The most distinctive residue of the site was a single glutamate on a helix of the target, a DUF3077 domain-containing protein from Gammaproteobacteria. In the starting model, one loop of the binder, a nanobody, was gathered almost entirely around it.

The target sequence was: MNAQLAMKTQTTISLYGQLGNHAVVRLPGRRHPGLIVQSDTVAGFIAQLQEAQVSLRSGRTQRAEAEMALLIEVLQDWYAQIEGRLADAGEAMG

The starting nanobody was: QVKLEESGGGLVQAGGSLRLSCAASGRTVSRLIMGWFRQTPGKERELVAAIWSGGSYTHYADSVKGRFTISRDNAKSTVYLQMNSLKPEDTAVYYCAAGKDLNDYRYWGPGTQVTVSS

This is the structural model for those sequences.
Amino acid sequence: MNAQLAMKTQTTISLYGQLGNHAVVRLPGRRHPGLIVQSDTVAGFIAQLQEAQVSLRSGRTQRAEAEMALLIEVLQDWYAQIEGRLADAGEAMG
Amino acid sequence: QVKLEESGGGLVQAGGSLRLSCAASGRTVSRLIMGWFRQTPGKERELVAAIWSGGSYTHYADSVKGRFTISRDNAKSTVYLQMNSLKPEDTAVYYCAAGKDLNDYRYWGPGTQVTVSS
């Protein structure tokens, strides 16, 4: 049977730290760690960027900058969490 | 830091309406996602509605779509929840929250009781 037709497979992955709204992982065979996030979080980031686009189109440049900065801050926080959890496990980032 | 304070809760008959307000003070919240949550005893807190920074994008729980409307006034640092066609099952403590995404609400108000009688 073609695995593509099954559309679902199972595998073992490494998890780092406690599970929460997102998970720090390392997939089998991958050098760099990864991040699992919920789909509604991704949809929400899309909405936040769309709000920034609305702000730009209405001439509210400072507001658009602040809206984009929020996403940068989130990604910076997530990257720091990945680094910290790998360090706690005694592993390198890649 | 951000301080959130709800108002507008109370007792209302089924079919009635209430408008909740949430005033934010401290740091500006204009770029944050604002949301309304509710909780009944013995149950987990549930998202009712969320509104993104400019008010152009919103999200509603299926149970309230068409009856509840979230809005925000960034000049007043206030978010609102207009609740129409209220049902007894809407009875809960309603919390205002602010955060970076739908699953990361860092700031919470103390809550306001809404009771819908038959």

Residues are numbered sequentially along each chain, not by an antibody scheme. The glutamate is E51 of the target. Four consecutive CDR2 residues of the binder, G54, G55, S56 and Y57, each made a backbone hydrogen bond to it, and W52 and Y57 lay against it. Beside them, binder S53 reached target R63 and E67. In CDR1, R31 formed a salt bridge with target E73. In CDR3, K100 paired with target D77, D101 touched F45, L102 touched D40, and N103 hydrogen-bonded to N21, D40 and T41. The structures and the changes in binding described here were all computed; none was measured. Each trial was compared with the current lead, which at first was the starting design.

Trial 1 made the substitution G54->T in CDR2. It was predicted to be strongly detrimental to binding the target, relative to the current lead, which was retained. G54 had offered E51 a backbone hydrogen bond and had no side chain. With threonine, the model gave no placement that could be trusted, so the fate of that bond is unknown. The added bulk may not have been accommodated where the loop meets the target.

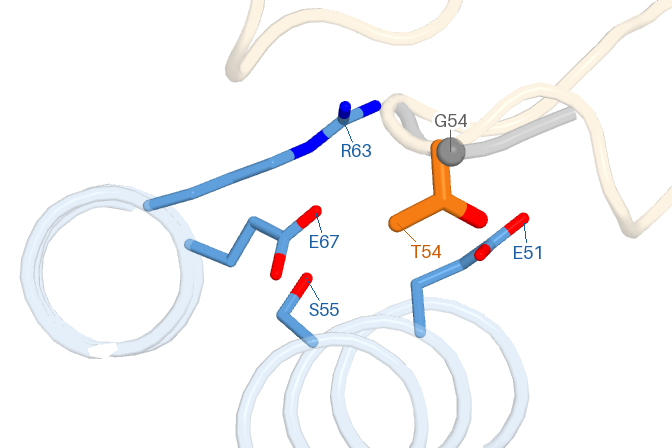
G54->T, with the variant laid onto the earlier design's pose; the old side chain is gray, the new one orange, and target residues E51, S55, R63 and E67 are blue. Each close-up shows one of several predicted models, with close polar atoms joined by dashes; some don't hold up in repeat predictions, and the text doesn't count them.

Trial 2 combined R31->L in CDR1 with S56->T in CDR2. Together they seemed to help binding, by a plain margin in the prediction, and the double mutant became the current lead. R31 had made a backbone hydrogen bond to target Q48, a salt bridge with E73, and contacts with A66 and L70. L31 gave up the polar links and lay against A66 and E67, while T56 kept the backbone hydrogen bond to E51. The neighboring S30 gained hydrogen bonds to target R63. A nonpolar side chain plausibly suits the surface at A66, but the pair was not separated, so neither substitution can take the credit.

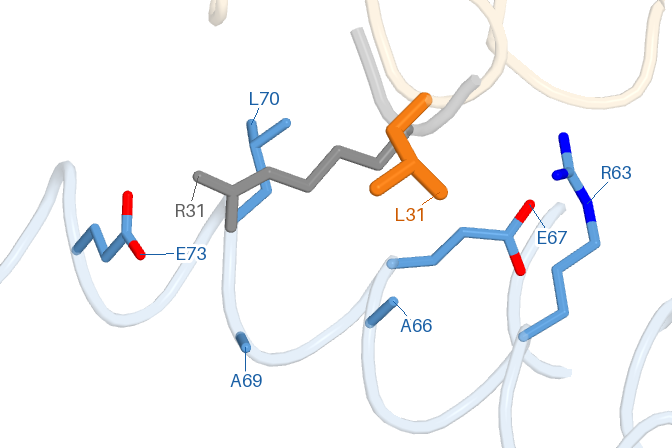
R31->L beside target residues R63, A66, E67, A69, L70 and E73.

Trial 3 combined L31->V in CDR1 with S53->F in CDR2. The double mutant looked like a large step backward in predicted binding, and the current lead stood. L31 had rested on A66 and E67, and S53 had held R63 through its backbone and E67 through a hydrogen bond. Neither new residue was placed reliably. Phenylalanine cannot replace serine's hydrogen bond to E67, which may have contributed, but the shorter valine changed at the same time.

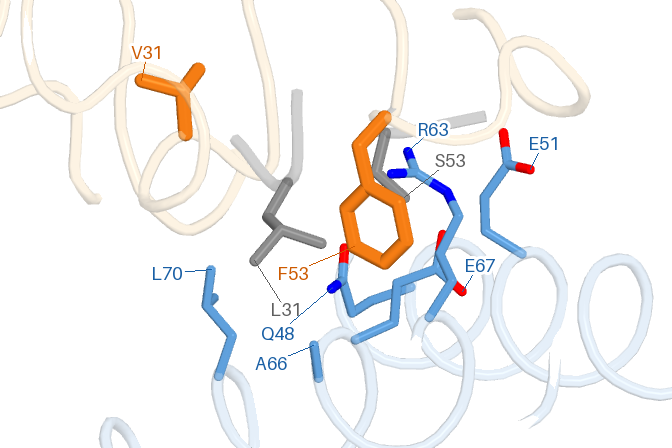
S53->F and L31->V, laid onto the earlier design's pose, with target residues Q48, E51, R63, A66, E67 and L70.

Trial 4 made the substitution S53->Q alone. Relative to the current lead, it was predicted to be strongly detrimental to binding the target, and it was not carried forward. Glutamine is longer than serine but still polar, so it could in principle have kept a hydrogen bond to E67. The model gave no dependable pose, and the contacts therefore do not explain the result.

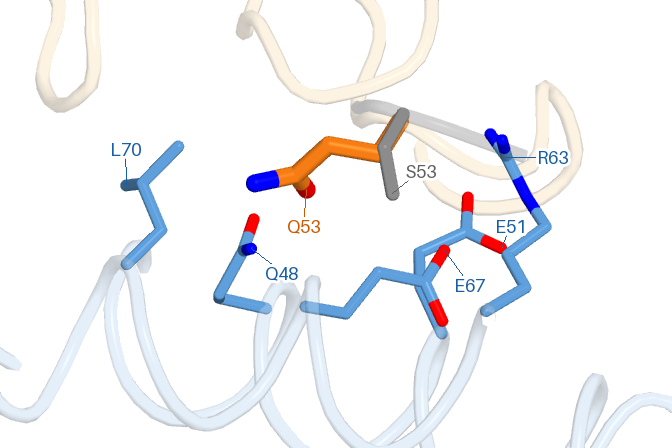
S53->Q, laid onto the earlier design's pose, near target residues Q48, E51, R63, E67 and L70.

Trial 5 combined G54->R in CDR2 with N103->Y in CDR3. The pair seemed to hurt binding, with a large predicted loss, and the current lead stood. G54 had bonded to E51 through its backbone, while N103 had hydrogen-bonded to N21, D40 and T41. Neither replacement was positioned with confidence. Both are much larger than the residues they replaced, and size may have been the difficulty, but the trial cannot say at which position.

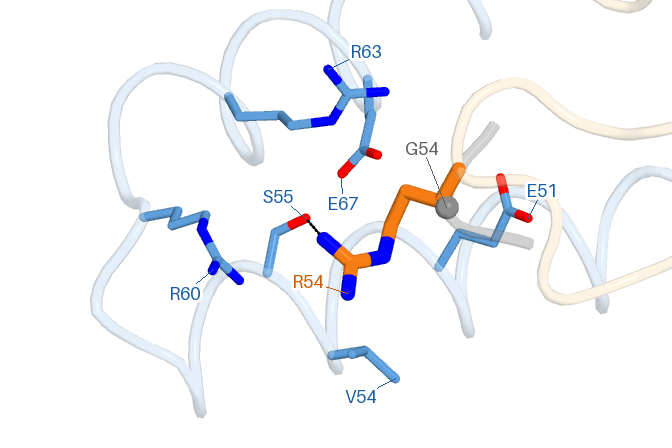
G54->R near target residues E51, V54, S55, R60, R63 and E67.

Trial 6 made the substitution L102->I in CDR3. The mutant looked like an improvement in the prediction, by a plain margin, and it became the current lead. Leucine had touched target D40, and isoleucine did the same. The two side chains are equally nonpolar and differ only in shape, and the listed contacts do not account for the gain.

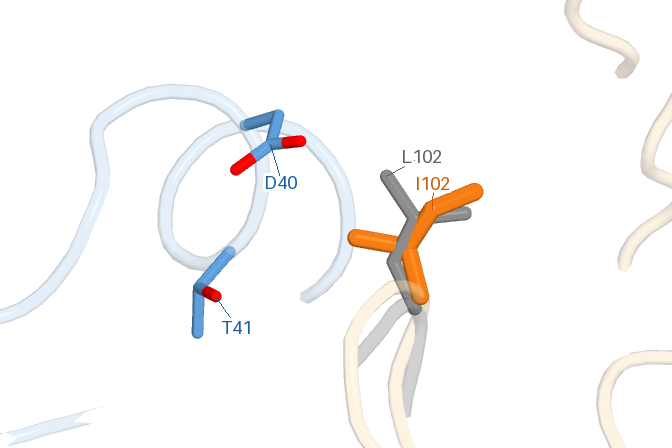
L102->I against target residues D40 and T41.

Trial 7 combined D101->V with I102->F, neighbors in CDR3. Relative to the current lead, the pair was predicted to be beneficial for binding the target, again by a plain margin, and it was carried forward. D101 had made only slight contact with target T41, F45 and W78, whereas V101 settled against V74 and W78. F102 kept the contact with D40 and added G44. N103 lost some of its contact with N21 and its hydrogen bond to T41. Replacing an acidic side chain with a nonpolar one plausibly suits the surface formed by V74 and W78, though the share of each substitution was not resolved.

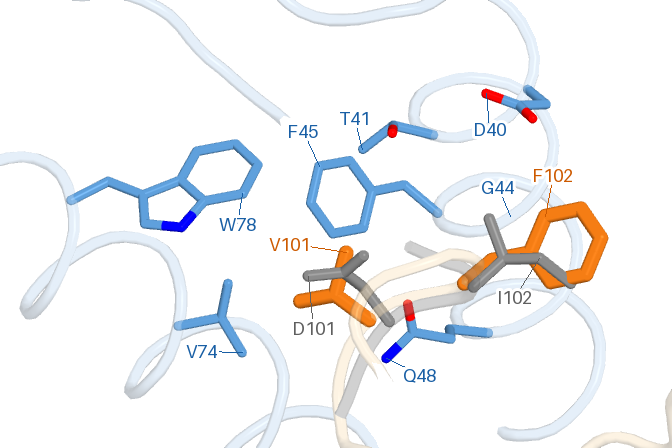
D101->V and I102->F with target residues D40, T41, G44, F45, Q48, V74 and W78.

Trial 8 combined T28->G in CDR1 with D104->E in CDR3. The pair seemed not to matter for predicted binding, and the current lead was retained. T28 had no steady contact with the target, and neither did G28. D104 had only grazed N21, while the longer E104 lay against N21 and hydrogen-bonded to H22. Those added contacts brought no predicted gain overall.

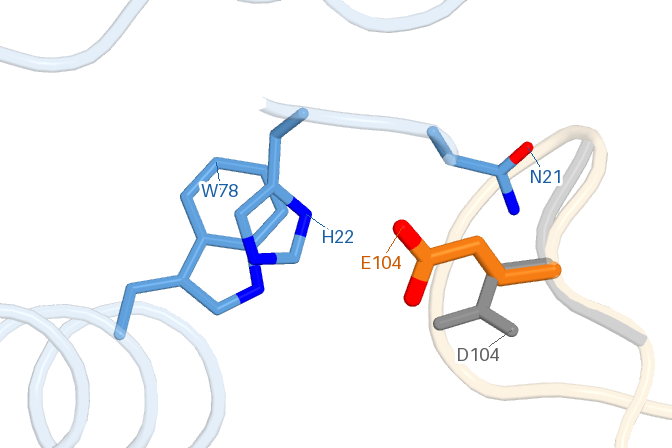
D104->E beside target residues N21, H22 and W78.

Trial 9 combined L31->N in CDR1 with G55->K in CDR2. The double mutant looked like a large step backward in predicted binding, and the current lead stood. L31 had rested on A66 and E67; N31 made only slight contact with Q48, A66 and L70. K55 kept the backbone hydrogen bond to E51, and S30 lost one of its hydrogen bonds to R63. Polar asparagine is a poor match for A66 and L70, which may be part of the reason, but the lysine cannot be excluded.

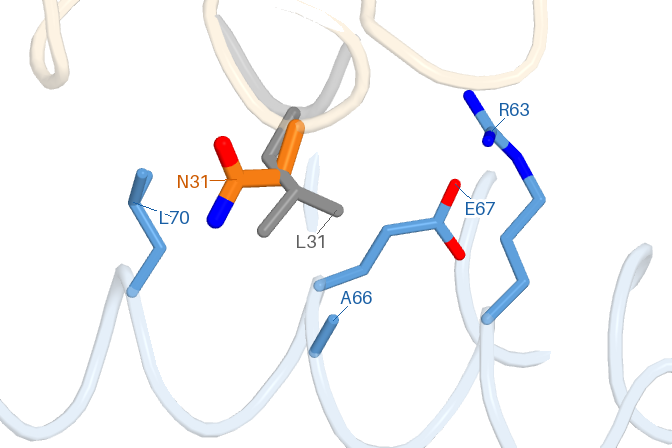
L31->N near target residues R63, A66, E67 and L70.

Trial 10 combined L32->Y in CDR1 with D104->E in CDR3. Relative to the current lead, the pair was predicted to be neutral for binding the target, and it was not carried forward. L32 had grazed target L70, and Y32 lay more fully against it. E104 again reached N21 and H22. The larger contact areas did not translate into a better prediction.

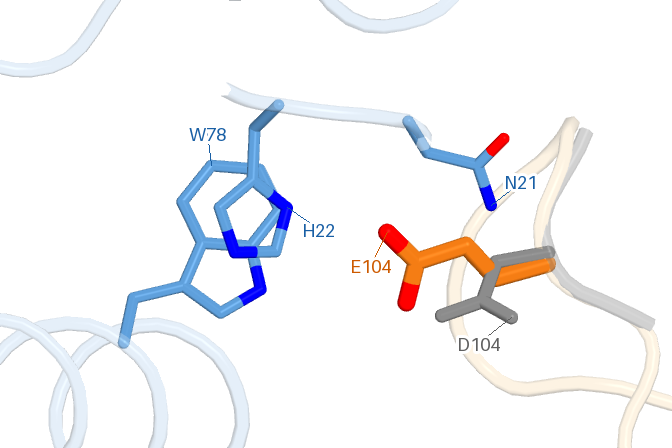
D104->E, in the variant that also carried L32->Y, with target residues N21, H22 and W78.

Trial 11 combined S30->D in CDR1 with D104->E in CDR3. These changes seemed not to matter for predicted binding, and the current lead was kept. S30 had held target R63 through its backbone and through a second hydrogen bond; D30 kept only the backbone one. E104 made the same contacts with N21 and H22 as before. Whether a small loss and a small gain offset each other could not be told from this pair.

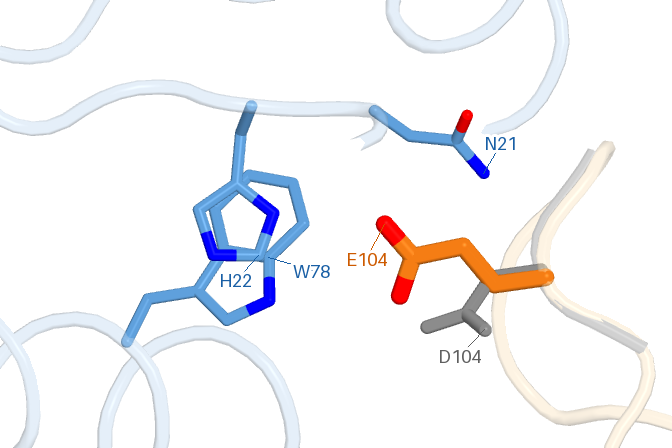
D104->E, in the variant that also carried S30->D, with target residues N21, H22 and W78.

Trial 12 made the substitution S53->Q, first tried in trial 4, now in a lead with a changed CDR3. The mutant looked like a wash in the prediction, and the current lead was retained. This time the glutamine was placed: it kept serine's hydrogen bonds to R63 and E67, touched E51, and added a hydrogen bond to the backbone of Q48. The difference from trial 4 suggests that the effect of this substitution depends on the rest of the binder, although the contacts do not show how.

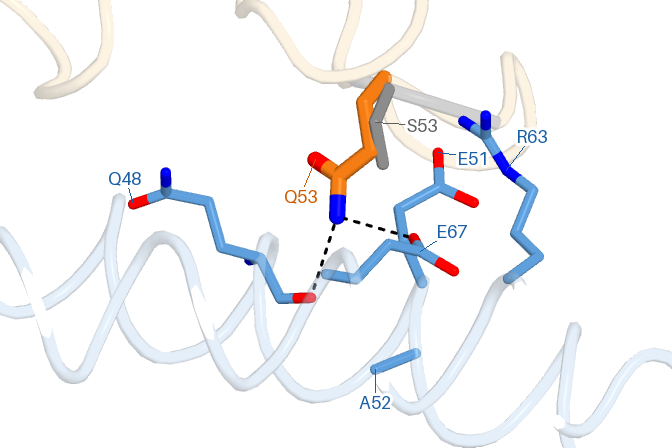
S53->Q with target residues Q48, E51, A52, R63 and E67.

Trial 13 made the substitution S30->D alone. Relative to the current lead, it was predicted to be neutral for binding the target, and the lead did not change. As in trial 11, the backbone hydrogen bond to R63 survived and the second one was lost. An acidic residue near an arginine might be expected to help, but no salt bridge was modelled.

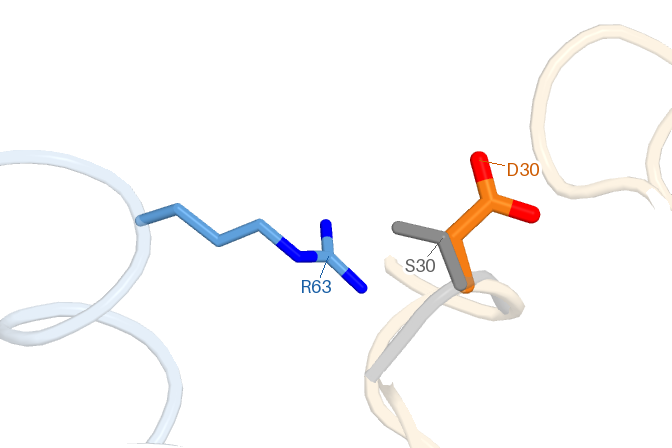
S30->D facing target residue R63.

Trial 14 made the substitution V101->F in CDR3. It seemed to hurt binding, by a plain margin in the prediction, and the current lead stood. V101 had lain against V74 and W78. F101 touched these and also T41, G44, F45, Q48 and L71, while L31 lost its contact with E67. More contact thus accompanied a worse prediction; the larger ring may have disturbed the fit elsewhere, but the contacts do not settle the matter.

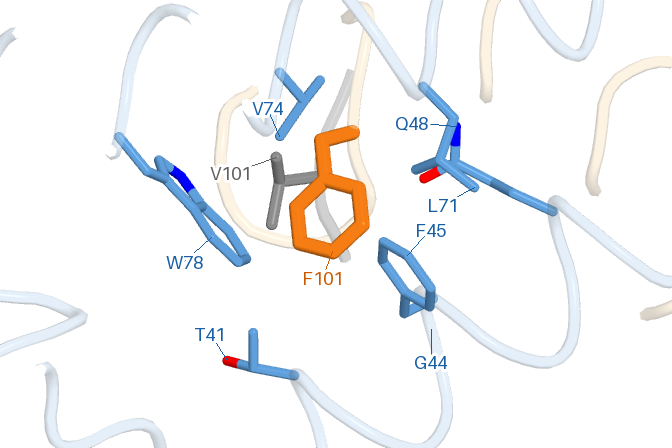
V101->F among target residues T41, G44, F45, Q48, L71, V74 and W78.

Trial 15 combined T56->I with Y57->W, both in CDR2. The double mutant looked like a wash in predicted binding, and it was not carried forward. T56 had bonded to E51 through both backbone and side chain and had touched V54; I56 lost only the side-chain bond. W57 kept tyrosine's contacts with A47, Q50 and E51, and added V54 and a hydrogen bond to Q50. S53 lost some contact with E67. These gains and losses may have balanced.

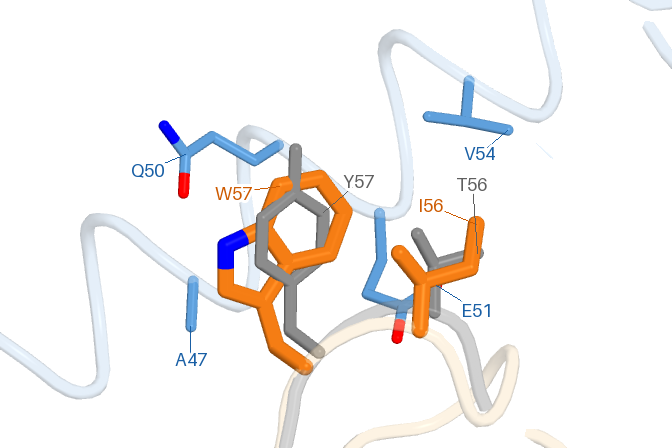
Y57->W and T56->I around target residues A47, Q50, E51 and V54.

Trial 16 combined F102->L with D104->Y in CDR3. Relative to the current lead, the pair was predicted to be detrimental to binding the target, by a plain margin, and the lead was retained. F102 had touched D40 and G44; L102 kept only D40. Y104 gained contact with N21 and W78 and a hydrogen bond to H22, while V101 lost its contact with W78 and L31 its contact with E67. Tyrosine may have competed with V101 for W78, but the smaller residue at 102 could equally have mattered.

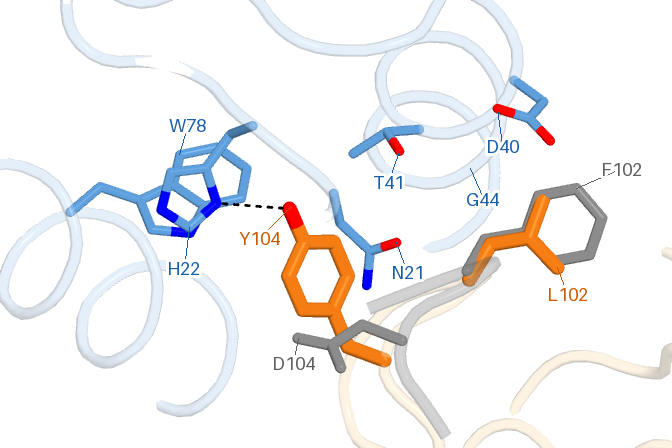
D104->Y and F102->L with target residues N21, H22, D40, T41, G44 and W78.

The best design overall was therefore the one from trial 7, which differed from the start by R31->L, S56->T, D101->V and L102->F. Its predicted binding was far better than that of the starting design, and its interface was modelled with confidence. K100, never changed, now paired with target E73 instead of D77.

The final nanobody was: QVKLEESGGGLVQAGGSLRLSCAASGRTVSLLIMGWFRQTPGKERELVAAIWSGGTYTHYADSVKGRFTISRDNAKSTVYLQMNSLKPEDTAVYYCAAGKVFNDYRYWGPGTQVTVSS

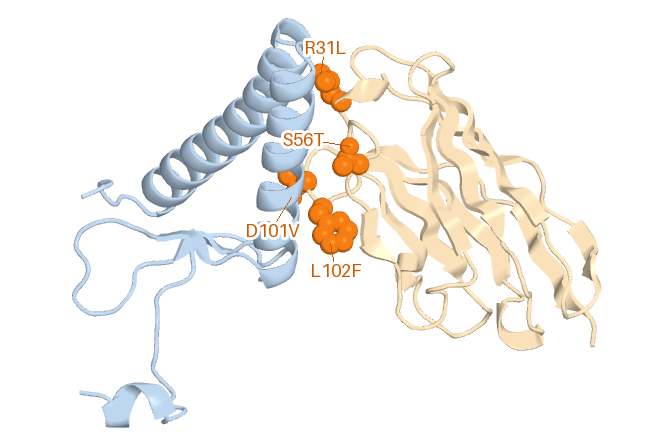
The whole final complex, with the target in pale blue, the binder in pale orange, and the side chains that differ from the start as orange spheres.

Taken together, the predictions favor a binder that surrounds E51 with CDR2 and sets nonpolar CDR3 side chains against the target's helices. Position 54 should stay glycine: threonine alone was strongly unfavorable, and arginine failed in company with another change. Glycine at 55 is the safer choice, though lysine was tested only alongside L31->N. Position 56 accepted threonine, and 57 needs a large aromatic side chain that can lie along A47, Q50 and E51; isoleucine and tryptophan there were neutral as a pair. Position 53 wants a small or polar residue able to hydrogen-bond to E67, with serine safer than glutamine, whose effect varied with the lead. At 31, leucine beside A66 is favored, but every test of that position included a second substitution. At 101, valine against V74 and W78 is preferred to phenylalanine, and the predictions lean toward phenylalanine at 102, near D40 and G44. W52, K100 and N103 also carry contacts; the first two were never varied, and N103 was changed only together with G54. Positions 28, 30, 32 and 104 tolerated the modest changes tried, but extra contacts there brought no predicted gain. What is best avoided is bulk at 54 and the assumption that more contact means tighter binding, which these predictions did not support.